The starting design is an 89-residue minibinder set against a lipocalin-like domain-containing protein from Flavobacteriaceae. Every structure and outcome described here comes from prediction, and none has been measured.

Target: MKKKLILVLFIVFACKNEIPEKNLTFLNGYWEIDQVVFADGSSKQYGVNTSVDFIKIENKKGFRKKAQPKLDGTFTASNDTDIIEITDNNGQFLVNFTNNSNSGIVNQRTEVLVTLTENEYTVRNLDGITYYYKRFEPINIQK

Starting design: NDDDDDDDDDLEELAVMNKLAIRMNFLEYKQKGGDFKALLEFLKNILGEYKIIFKYKDDNGNEKEATFDDLLEIPDPKEAEKIFDRILQ

This is the structural model for those sequences.
């Protein structure tokens, strides 16, 4: 009986979007994938990643690019930029991506912003896949 | 001589990309094996214009700092490798 009552409380709590609009600035910066949870409940945990996402957002608009070094010490030129627009749907933020591929096909997708803190964010796509991101902390460099 | 605020953004991008490059080389070392101290010397040489200060937590949770030279001075390469693994998390 107690375990089933706890489940009900979690369901009620999970239905609320509690991300303040002012916190959207936390999306700025470098992020790495931590975990993906698939619709069937299976998951993939990521360890030490060799690429990250850079996000720049201002006034709910911006972009996301992948940042990845090459083995020769140069950086991969970004061929793809995701254009970001964030919309508010009754207190739930939707992250809308537009990508123009080299084939000329415009790809659009939407992810629900589930959690956002200074160090973590989580999104869920329309297929029910949940992506957990963590803040990427750079090393300390002095000239 | 340069007072341009852009220096902070350039340094952050460099710090991100250097960490990713170090991770990539460490993962290759872990897959292919080799001499860990030689890996550290190689990385120090290719990144050599910059003083890099690694931060990590020791077994007690205390914040620690190390340079490439500090890691190279550790007598047991296995100990140095464990610290490096924590740094790159």
């Amino acid at each position: 009986m107690k375990k089933k009552l706890i489940l009900v409380l979690f369901i009620v709590f999970a239905c609320k979007n509690e991300i303040p609009e002012k916190n959207l600035t936390f999306l700025n910066g470098y992020w790495e994938i931590d975990q993906v949870v698939f619709a069937d409940g299976s998951s993939k945990q990521y360890g030490v990643n060799t690429s990250v996402d850079f996000i720049k957002i201002e006034n709910k608009k911006g972009f996301r690019k992948k940042a990845q070094p090459k083995l020769d010490g140069t950086f991969t030129a970004s061929n793809d930029t995701d254009i970001i627009e964030i919309t508010d749907n009754n207190g739930q933020f939707l992250v809308n991506f537009t990508n123009n591929s080299n084939s000329g096909i415009v790809n659009q997708r939407t992810e629900v912003l589930v959690t956002l803190t200074e160090n973590e964010y989580t999104v869920r796509n329309l297929d029910g896949i949940t992506y957990y991101y963590k803040r990427f902390e750079p090393i300390n460099i002095q000239k | 001589n340069d007072d341009d605020d852009d220096d902070d953004d350039d340094l952050e991008e460099l710090a991100v990309m250097n960490k990713l490059a170090i991770r990539m080389n460490f993962l290759e070392y872990k897959q292919k094996g080799g001499d860990f101290k030689a890996l550290l010397e190689f990385l120090k040489n290719i990144l050599g214009e910059y003083k890099i200060i690694f931060k990590y937590k020791d077994d007690n949770g205390n914040e620690k700092e190390a340079t490439f030279d500090d890691l190279l001075e550790i007598p047991d390469p296995k100990e140095a490798e464990k610290i490096f693994d924590r740094i790159l998390q």

The binder's first helix lies across the target. Its V16 rests on the target's Y30, F136 and P138, its L20 and M24 reach the surface around target P69, and its R23 forms a salt bridge with target E32. Binder residues 50 to 54, a loop leading into the first strand, run alongside the target's C-terminal tail. Each mutant is made from the best design so far, the incumbent, and compared with it. All substitutions are in the binder.

The first mutant is V16A, in the first helix, and its predicted affinity is lower. Alanine still reaches the target's Y30 and F136 but loses P138. In this setting, the smaller side chain probably leaves a hydrophobic patch underfilled.

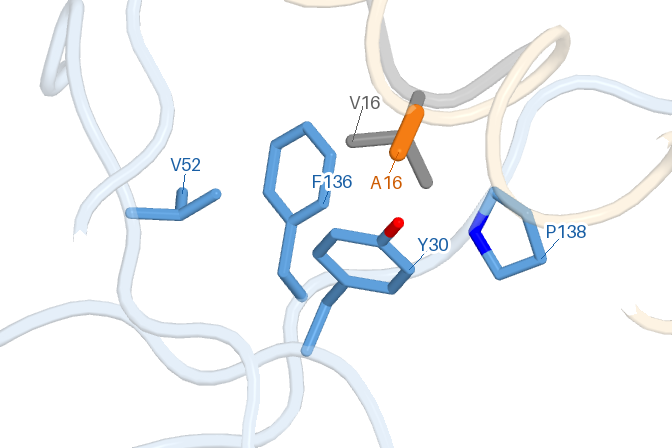
V16A beside target Y30, F136 and P138, with the old side chain gray, the new one orange and target residues blue. Throughout, dashed lines are the polar contacts of just the one model drawn; a bond that most other predictions lack is treated as absent in the text.

E12Y and K19M in the helix, with I52V in the loop, rank lower. Tyrosine adds target P138 to its contact with Y30, and valine stays against target I139. Methionine preserves lysine's nonpolar contacts but cannot donate its hydrogen bond to the backbone of target E137, a plausible cost, though not an isolated one.

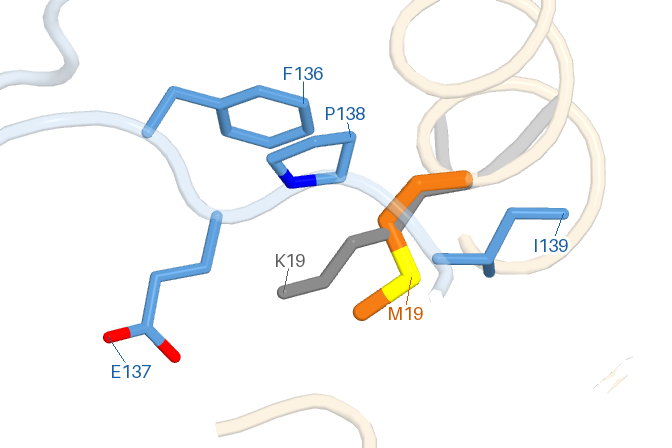
K19M with target F136, E137, P138 and I139.

A mutant combining A21G, L27I and F54T comes out behind in the prediction. Helix positions 21 and 27 only graze the target before and after, and strand position 54 still meets target I139. Glycine may loosen the helix, and threonine offers less hydrophobic surface than phenylalanine.

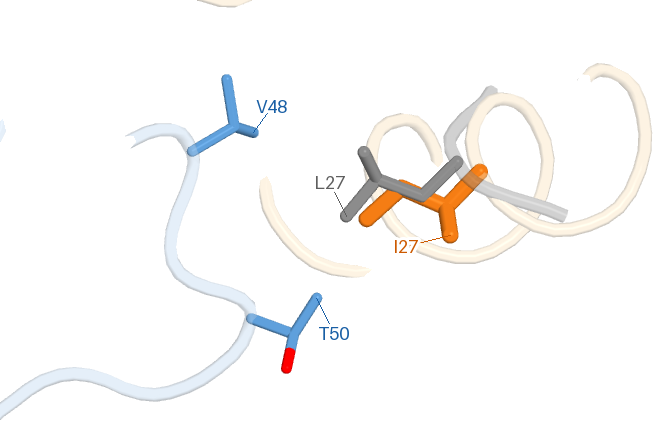
L27I near target V48 and T50.

K51T and K55H, in the loop and strand, leave predicted affinity about the same. Threonine gives up packing against target Q142 but keeps the hydrogen bond between their backbones, which needs no particular side chain. Histidine gains a hydrogen bond to target N140, without net benefit. The starting design remains the incumbent.

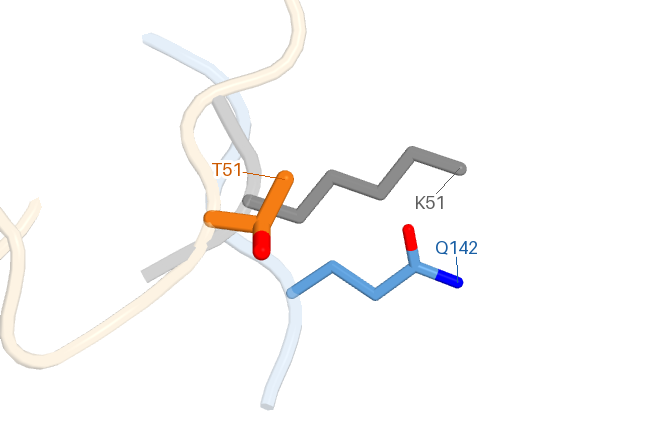
K51T beside target Q142.

N18A, in the first helix, is expected to be a stronger binder and becomes the incumbent. Asparagine lay against target I141, whereas alanine only brushes I139 and I141, so the contacts do not explain the gain. Alanine's greater helix propensity may help, as may removing a polar amide from beside a hydrophobic residue.

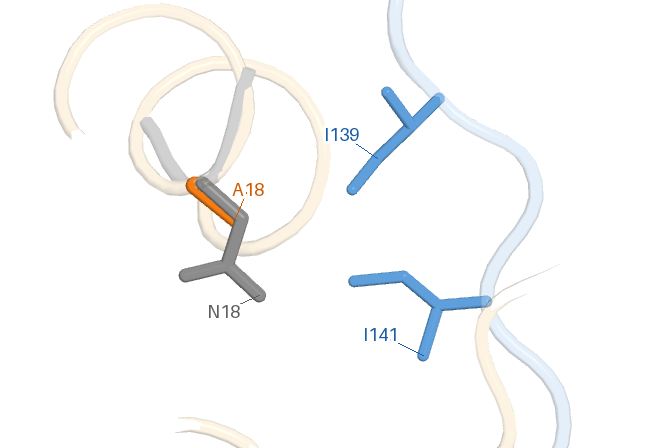
N18A near target I139 and I141.

A18F, A21I and E73D together rank about level with the incumbent, which stays. Phenylalanine settles against target I141 and isoleucine against target P69, G73 and F75, while the binder's L14 loses target I141. Binder position 73, in the third helix, makes no lasting contact. New hydrophobic contacts do not necessarily improve a design.

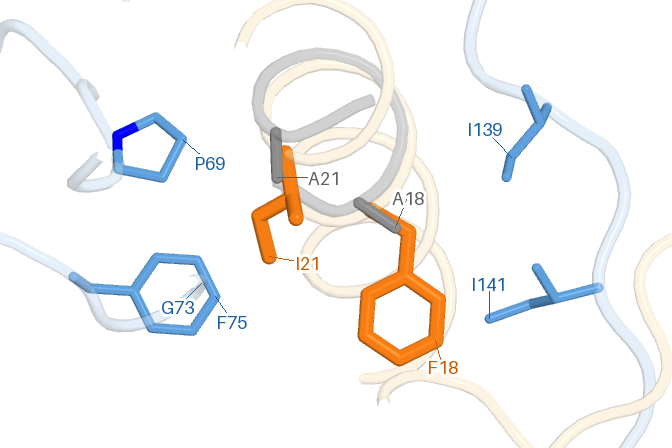
A21I and A18F with target P69, G73, F75, I139 and I141.

L20I and R23H in the helix, with E49W in the loop, are strongly disfavored by the calculation. No reliable binding arrangement emerges. In the incumbent, L20 nestles among target T50, S51, V52, P69 and F136, where a β-branched isoleucine may fit poorly. Histidine, short and mostly neutral, is unlikely to replace arginine's salt bridge with target E32. Binder position 49 had no stable contact to lose.

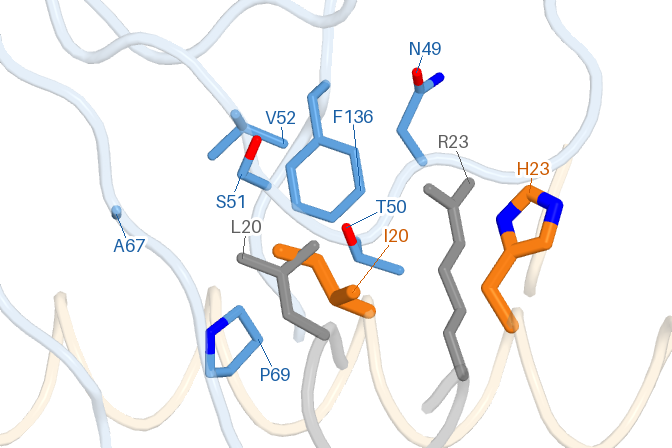
L20I and R23H with target N49, T50, V52, P69 and F136.

V16A returns, now on the N18A background, and ranks lower. The contact with target P138 again disappears, and a new one between the binder's R23 and target F136 evidently does not compensate.

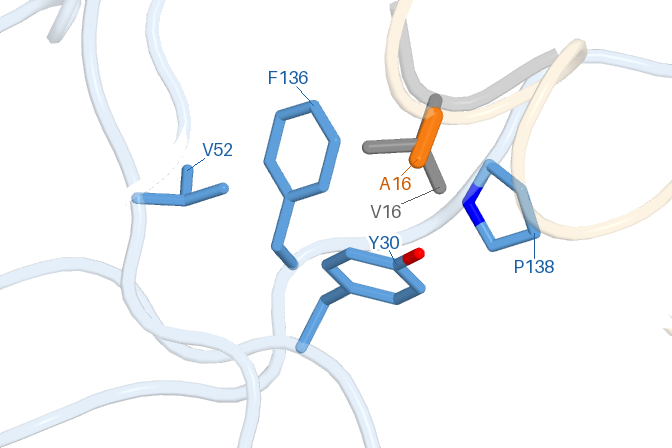
V16A with target Y30, V52, F136 and P138.

With E12I and E65D, predicted affinity is essentially unchanged, and neither is kept. Helix position 12 only skims target Y30 as either residue, and binder position 65, in the second strand, has no persistent contact. Such peripheral sites seem to leave little at stake.

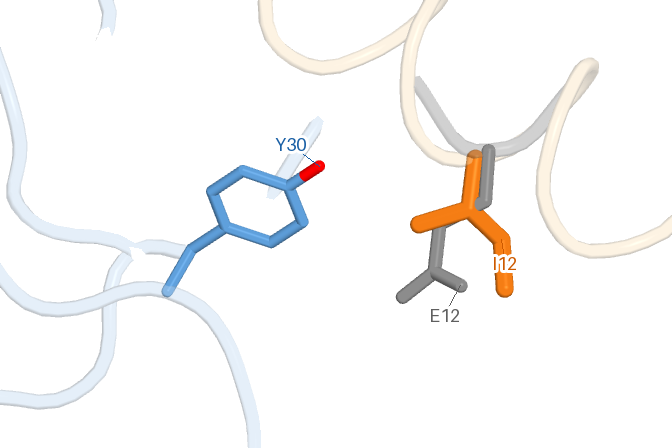
E12I near target Y30.

The mutant with M24L, E49R and F54K is expected to be a much weaker binder. It cannot be placed on the target with confidence. The flexible helix residue M24 had fitted against target T50, P69, K70 and L71, which branched leucine may not manage. Lysine at 54 would also bring a charge beside the hydrophobic target I139. Either could be responsible.

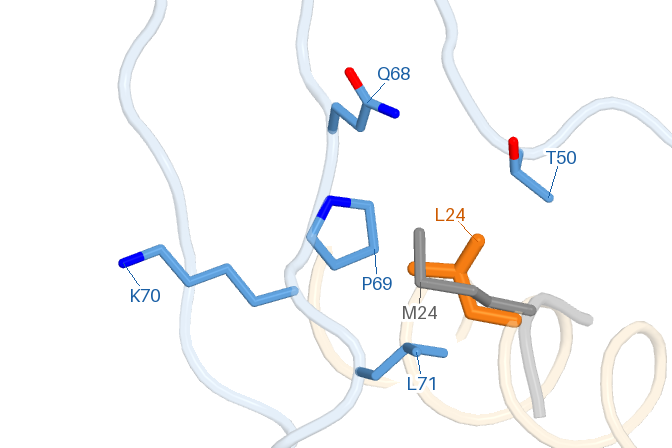
M24L laid onto the earlier design's pose, with target T50, P69, K70 and L71.

K19L and L27A, both in the first helix, come out far behind in the prediction. The pose is again uncertain. Leucine cannot make lysine's hydrogen bond to the target E137 backbone, and alanine may fall short of target V48, which L27 touches in the incumbent. As with K19M, losing the amine is a suspect but is not tested alone.

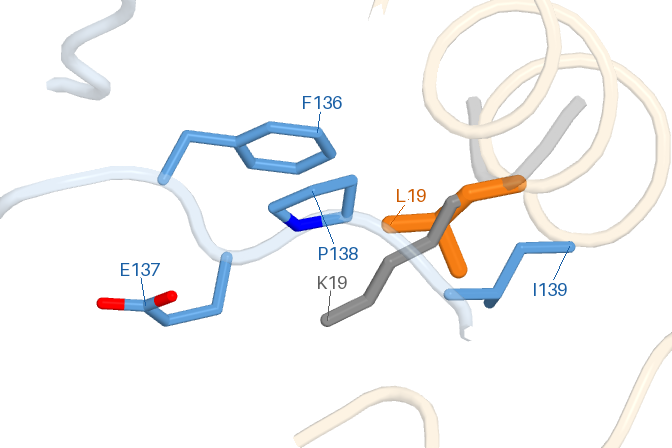
K19L laid onto the earlier design's pose, with target F136, E137, P138 and I139.

For L11P, R23K and L88M, predicted affinity is much lower. Lysine retains the salt bridge to target E32 but loses arginine's contact with target V48 and its hydrogen bond to the target N49 backbone, suggesting that charge alone is insufficient. Proline loses target I141 and may distort the first helix. Position 88, in the last helix, gives up only a faint touch on target V48.

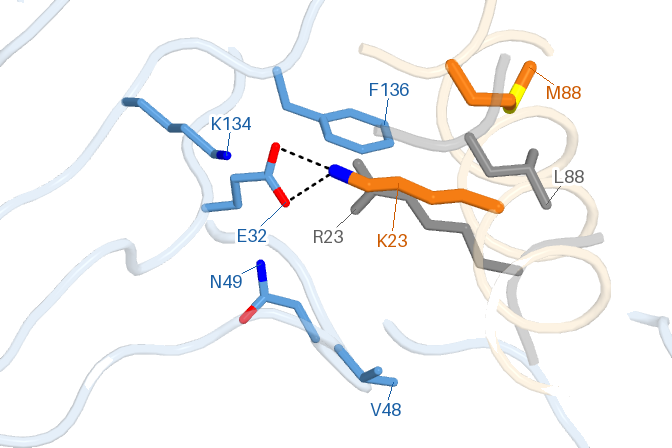
R23K and L88M with target E32, V48, N49 and F136.

A15S with L27M, both in the first helix, is disfavored by the calculation. Serine hydrogen-bonds to the target I139 backbone, yet may be too polar between target P138 and I141. Methionine trades target V48 for T50, and the binder's M24 loses target L71.

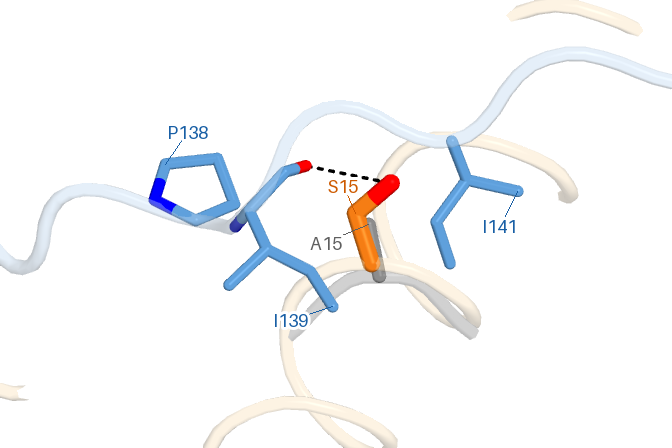
A15S with target P138, I139 and I141.

A15G, A21L and I53T rank higher, and all pass into the new incumbent. Glycine replaces alanine's packing with a backbone-to-backbone hydrogen bond to target I139, perhaps because the absent side chain lets the tail approach the helix. Leucine reaches target G73. In the loop, threonine sheds side-chain contacts but keeps the backbone bond to target N140. The credit cannot be divided among them.

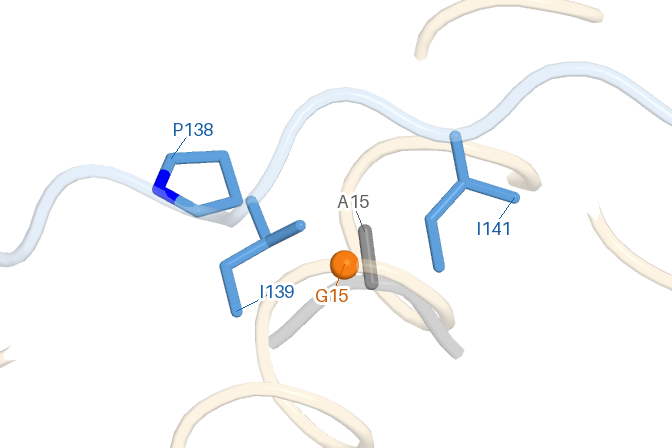
A15G with target P138, I139 and I141.

G15A, M17S and T53I together are expected to make a weaker binder. Restoring the methyl group at 15 removes the backbone bond to target I139, consistent with a need for room there. Serine at helix position 17 keeps target F75 and bonds to the target G73 backbone, and I53 regains packing with target N140, but the binder's M24 loses target K70 and L71.

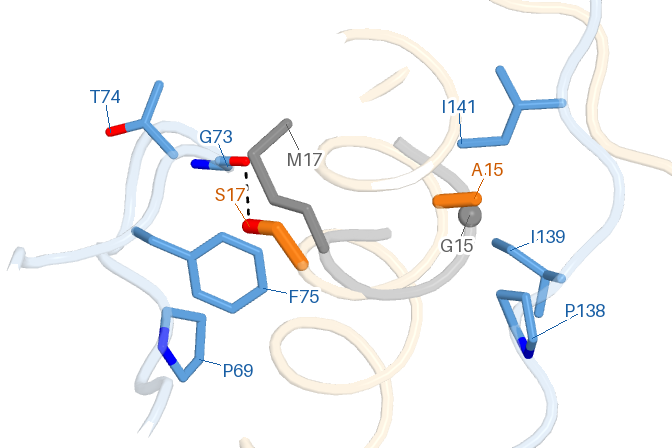
M17S and G15A with target G73, F75, P138, I139 and I141.

V16A paired with I52L comes out ahead in the prediction and becomes the incumbent. Alanine now keeps target Y30 and P138 and lets go of F136, while the loop's leucine spans target I139 as well as I141. V16A alone ranked lower twice, so either leucine outweighs its cost or the helix, now carrying G15, sits in a way that suits alanine.

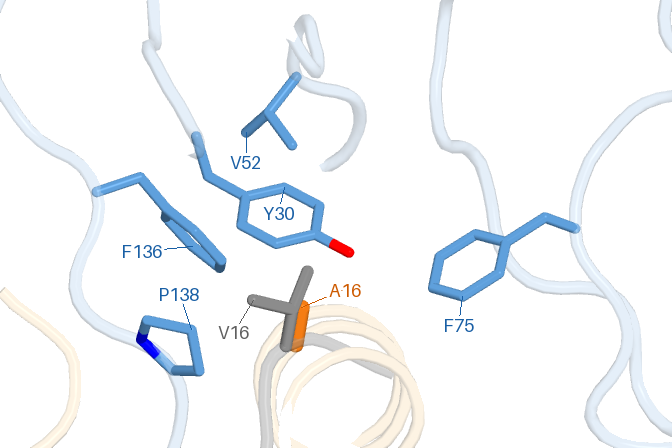
V16A with target Y30, F136 and P138.

I22F, Y50K and T53I are favored by the calculation and carried forward. Phenylalanine at helix position 22 lies against target I139, which isoleucine scarcely reached, and may help enclose it. Lysine at loop position 50 keeps target I141 but loses K143, and position 53 retains its backbone bond to target N140. The binder's L20 also gains target A67. No single substitution is isolated.

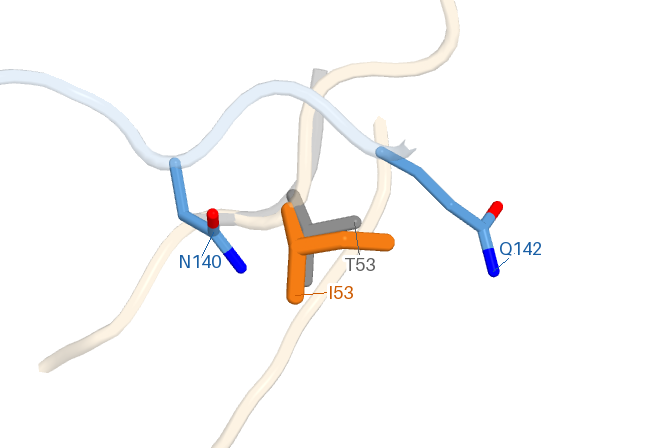
T53I beside target N140 and Q142.

E12Q with F54H ranks far lower. In this incumbent, E12 lies against target Y30 and P138, whereas glutamine keeps only a glancing contact with P138. Histidine still meets target I139, but its more polar ring probably suits that side chain less well. The binder also loses L20's packing with target A67 and K51's with target Q142.

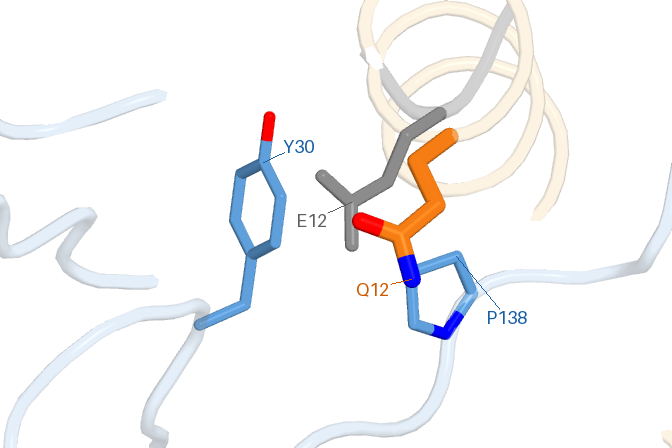
E12Q near target Y30 and P138.

G15A, A16V and L21I, all in the first helix, give much lower predicted affinity. Valine recovers target F136 and isoleucine swaps target L71 for P69 and G73, but the backbone bond from position 15 to target I139 disappears, and the binder's L20 loses target S51 and A67. Added bulk at 15 and 16 may push the helix out of its close fit.

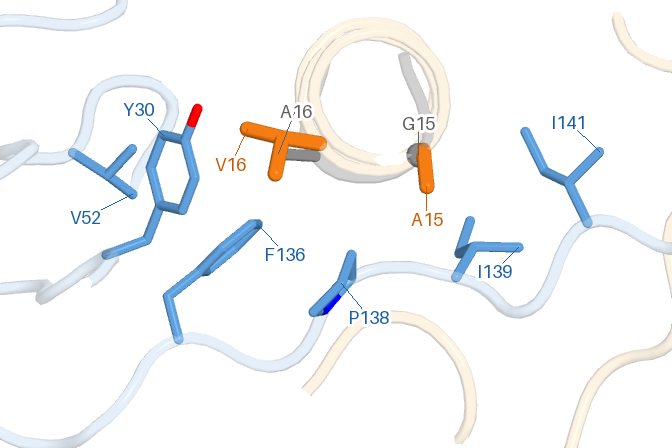
A16V and G15A with target Y30, F136, P138, I139 and I141.

The best design overall is therefore the incumbent that acquired I22F and Y50K, and it also carries A15G, A16 in place of valine, N18A, A21L and I52L. It ranks far higher than the start, with a confidently predicted interface.

Final design: NDDDDDDDDDLEELGAMAKLLFRMNFLEYKQKGGDFKALLEFLKNILGEKKLIFKYKDDNGNEKEATFDDLLEIPDPKEAEKIFDRILQ

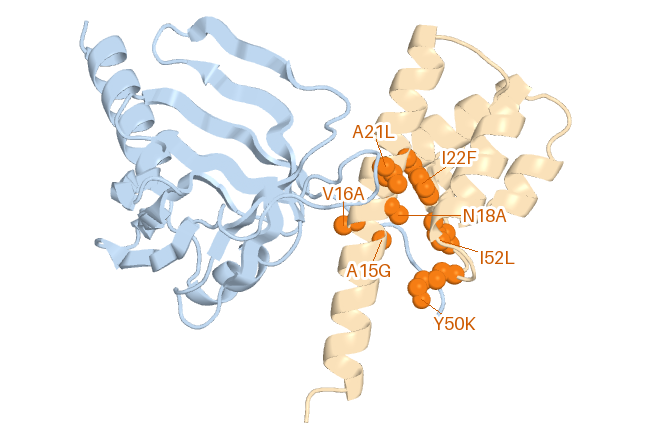
The final complex, with the target pale blue, the binder pale orange and side chains that differ from the start as orange spheres.

Against this target, the predictions favor holding the C-terminal tail between a helix and a loop. Glycine at binder position 15 accompanies a backbone bond to target I139, and binder positions 51 and 53 bond to target Q142 and N140 through their backbones, with some freedom of side chain. Hydrophobic L11, L14, F22, L52 and F54 on the binder cover target I139 and I141. Alanine is preferred to asparagine at 18, while alanine at 16 is favored only in company with G15 and L52.

Along the helix, the calculation favors keeping K19 for the target E137 backbone, R23 for target E32 and N49, and L20 and M24 for the surface around target P69. It disfavors mutants that replace these, put a polar residue at 54, introduce proline into the helix or restore a side chain at 15. Most of that evidence comes from combined substitutions, so it says more about the pattern than about any one position.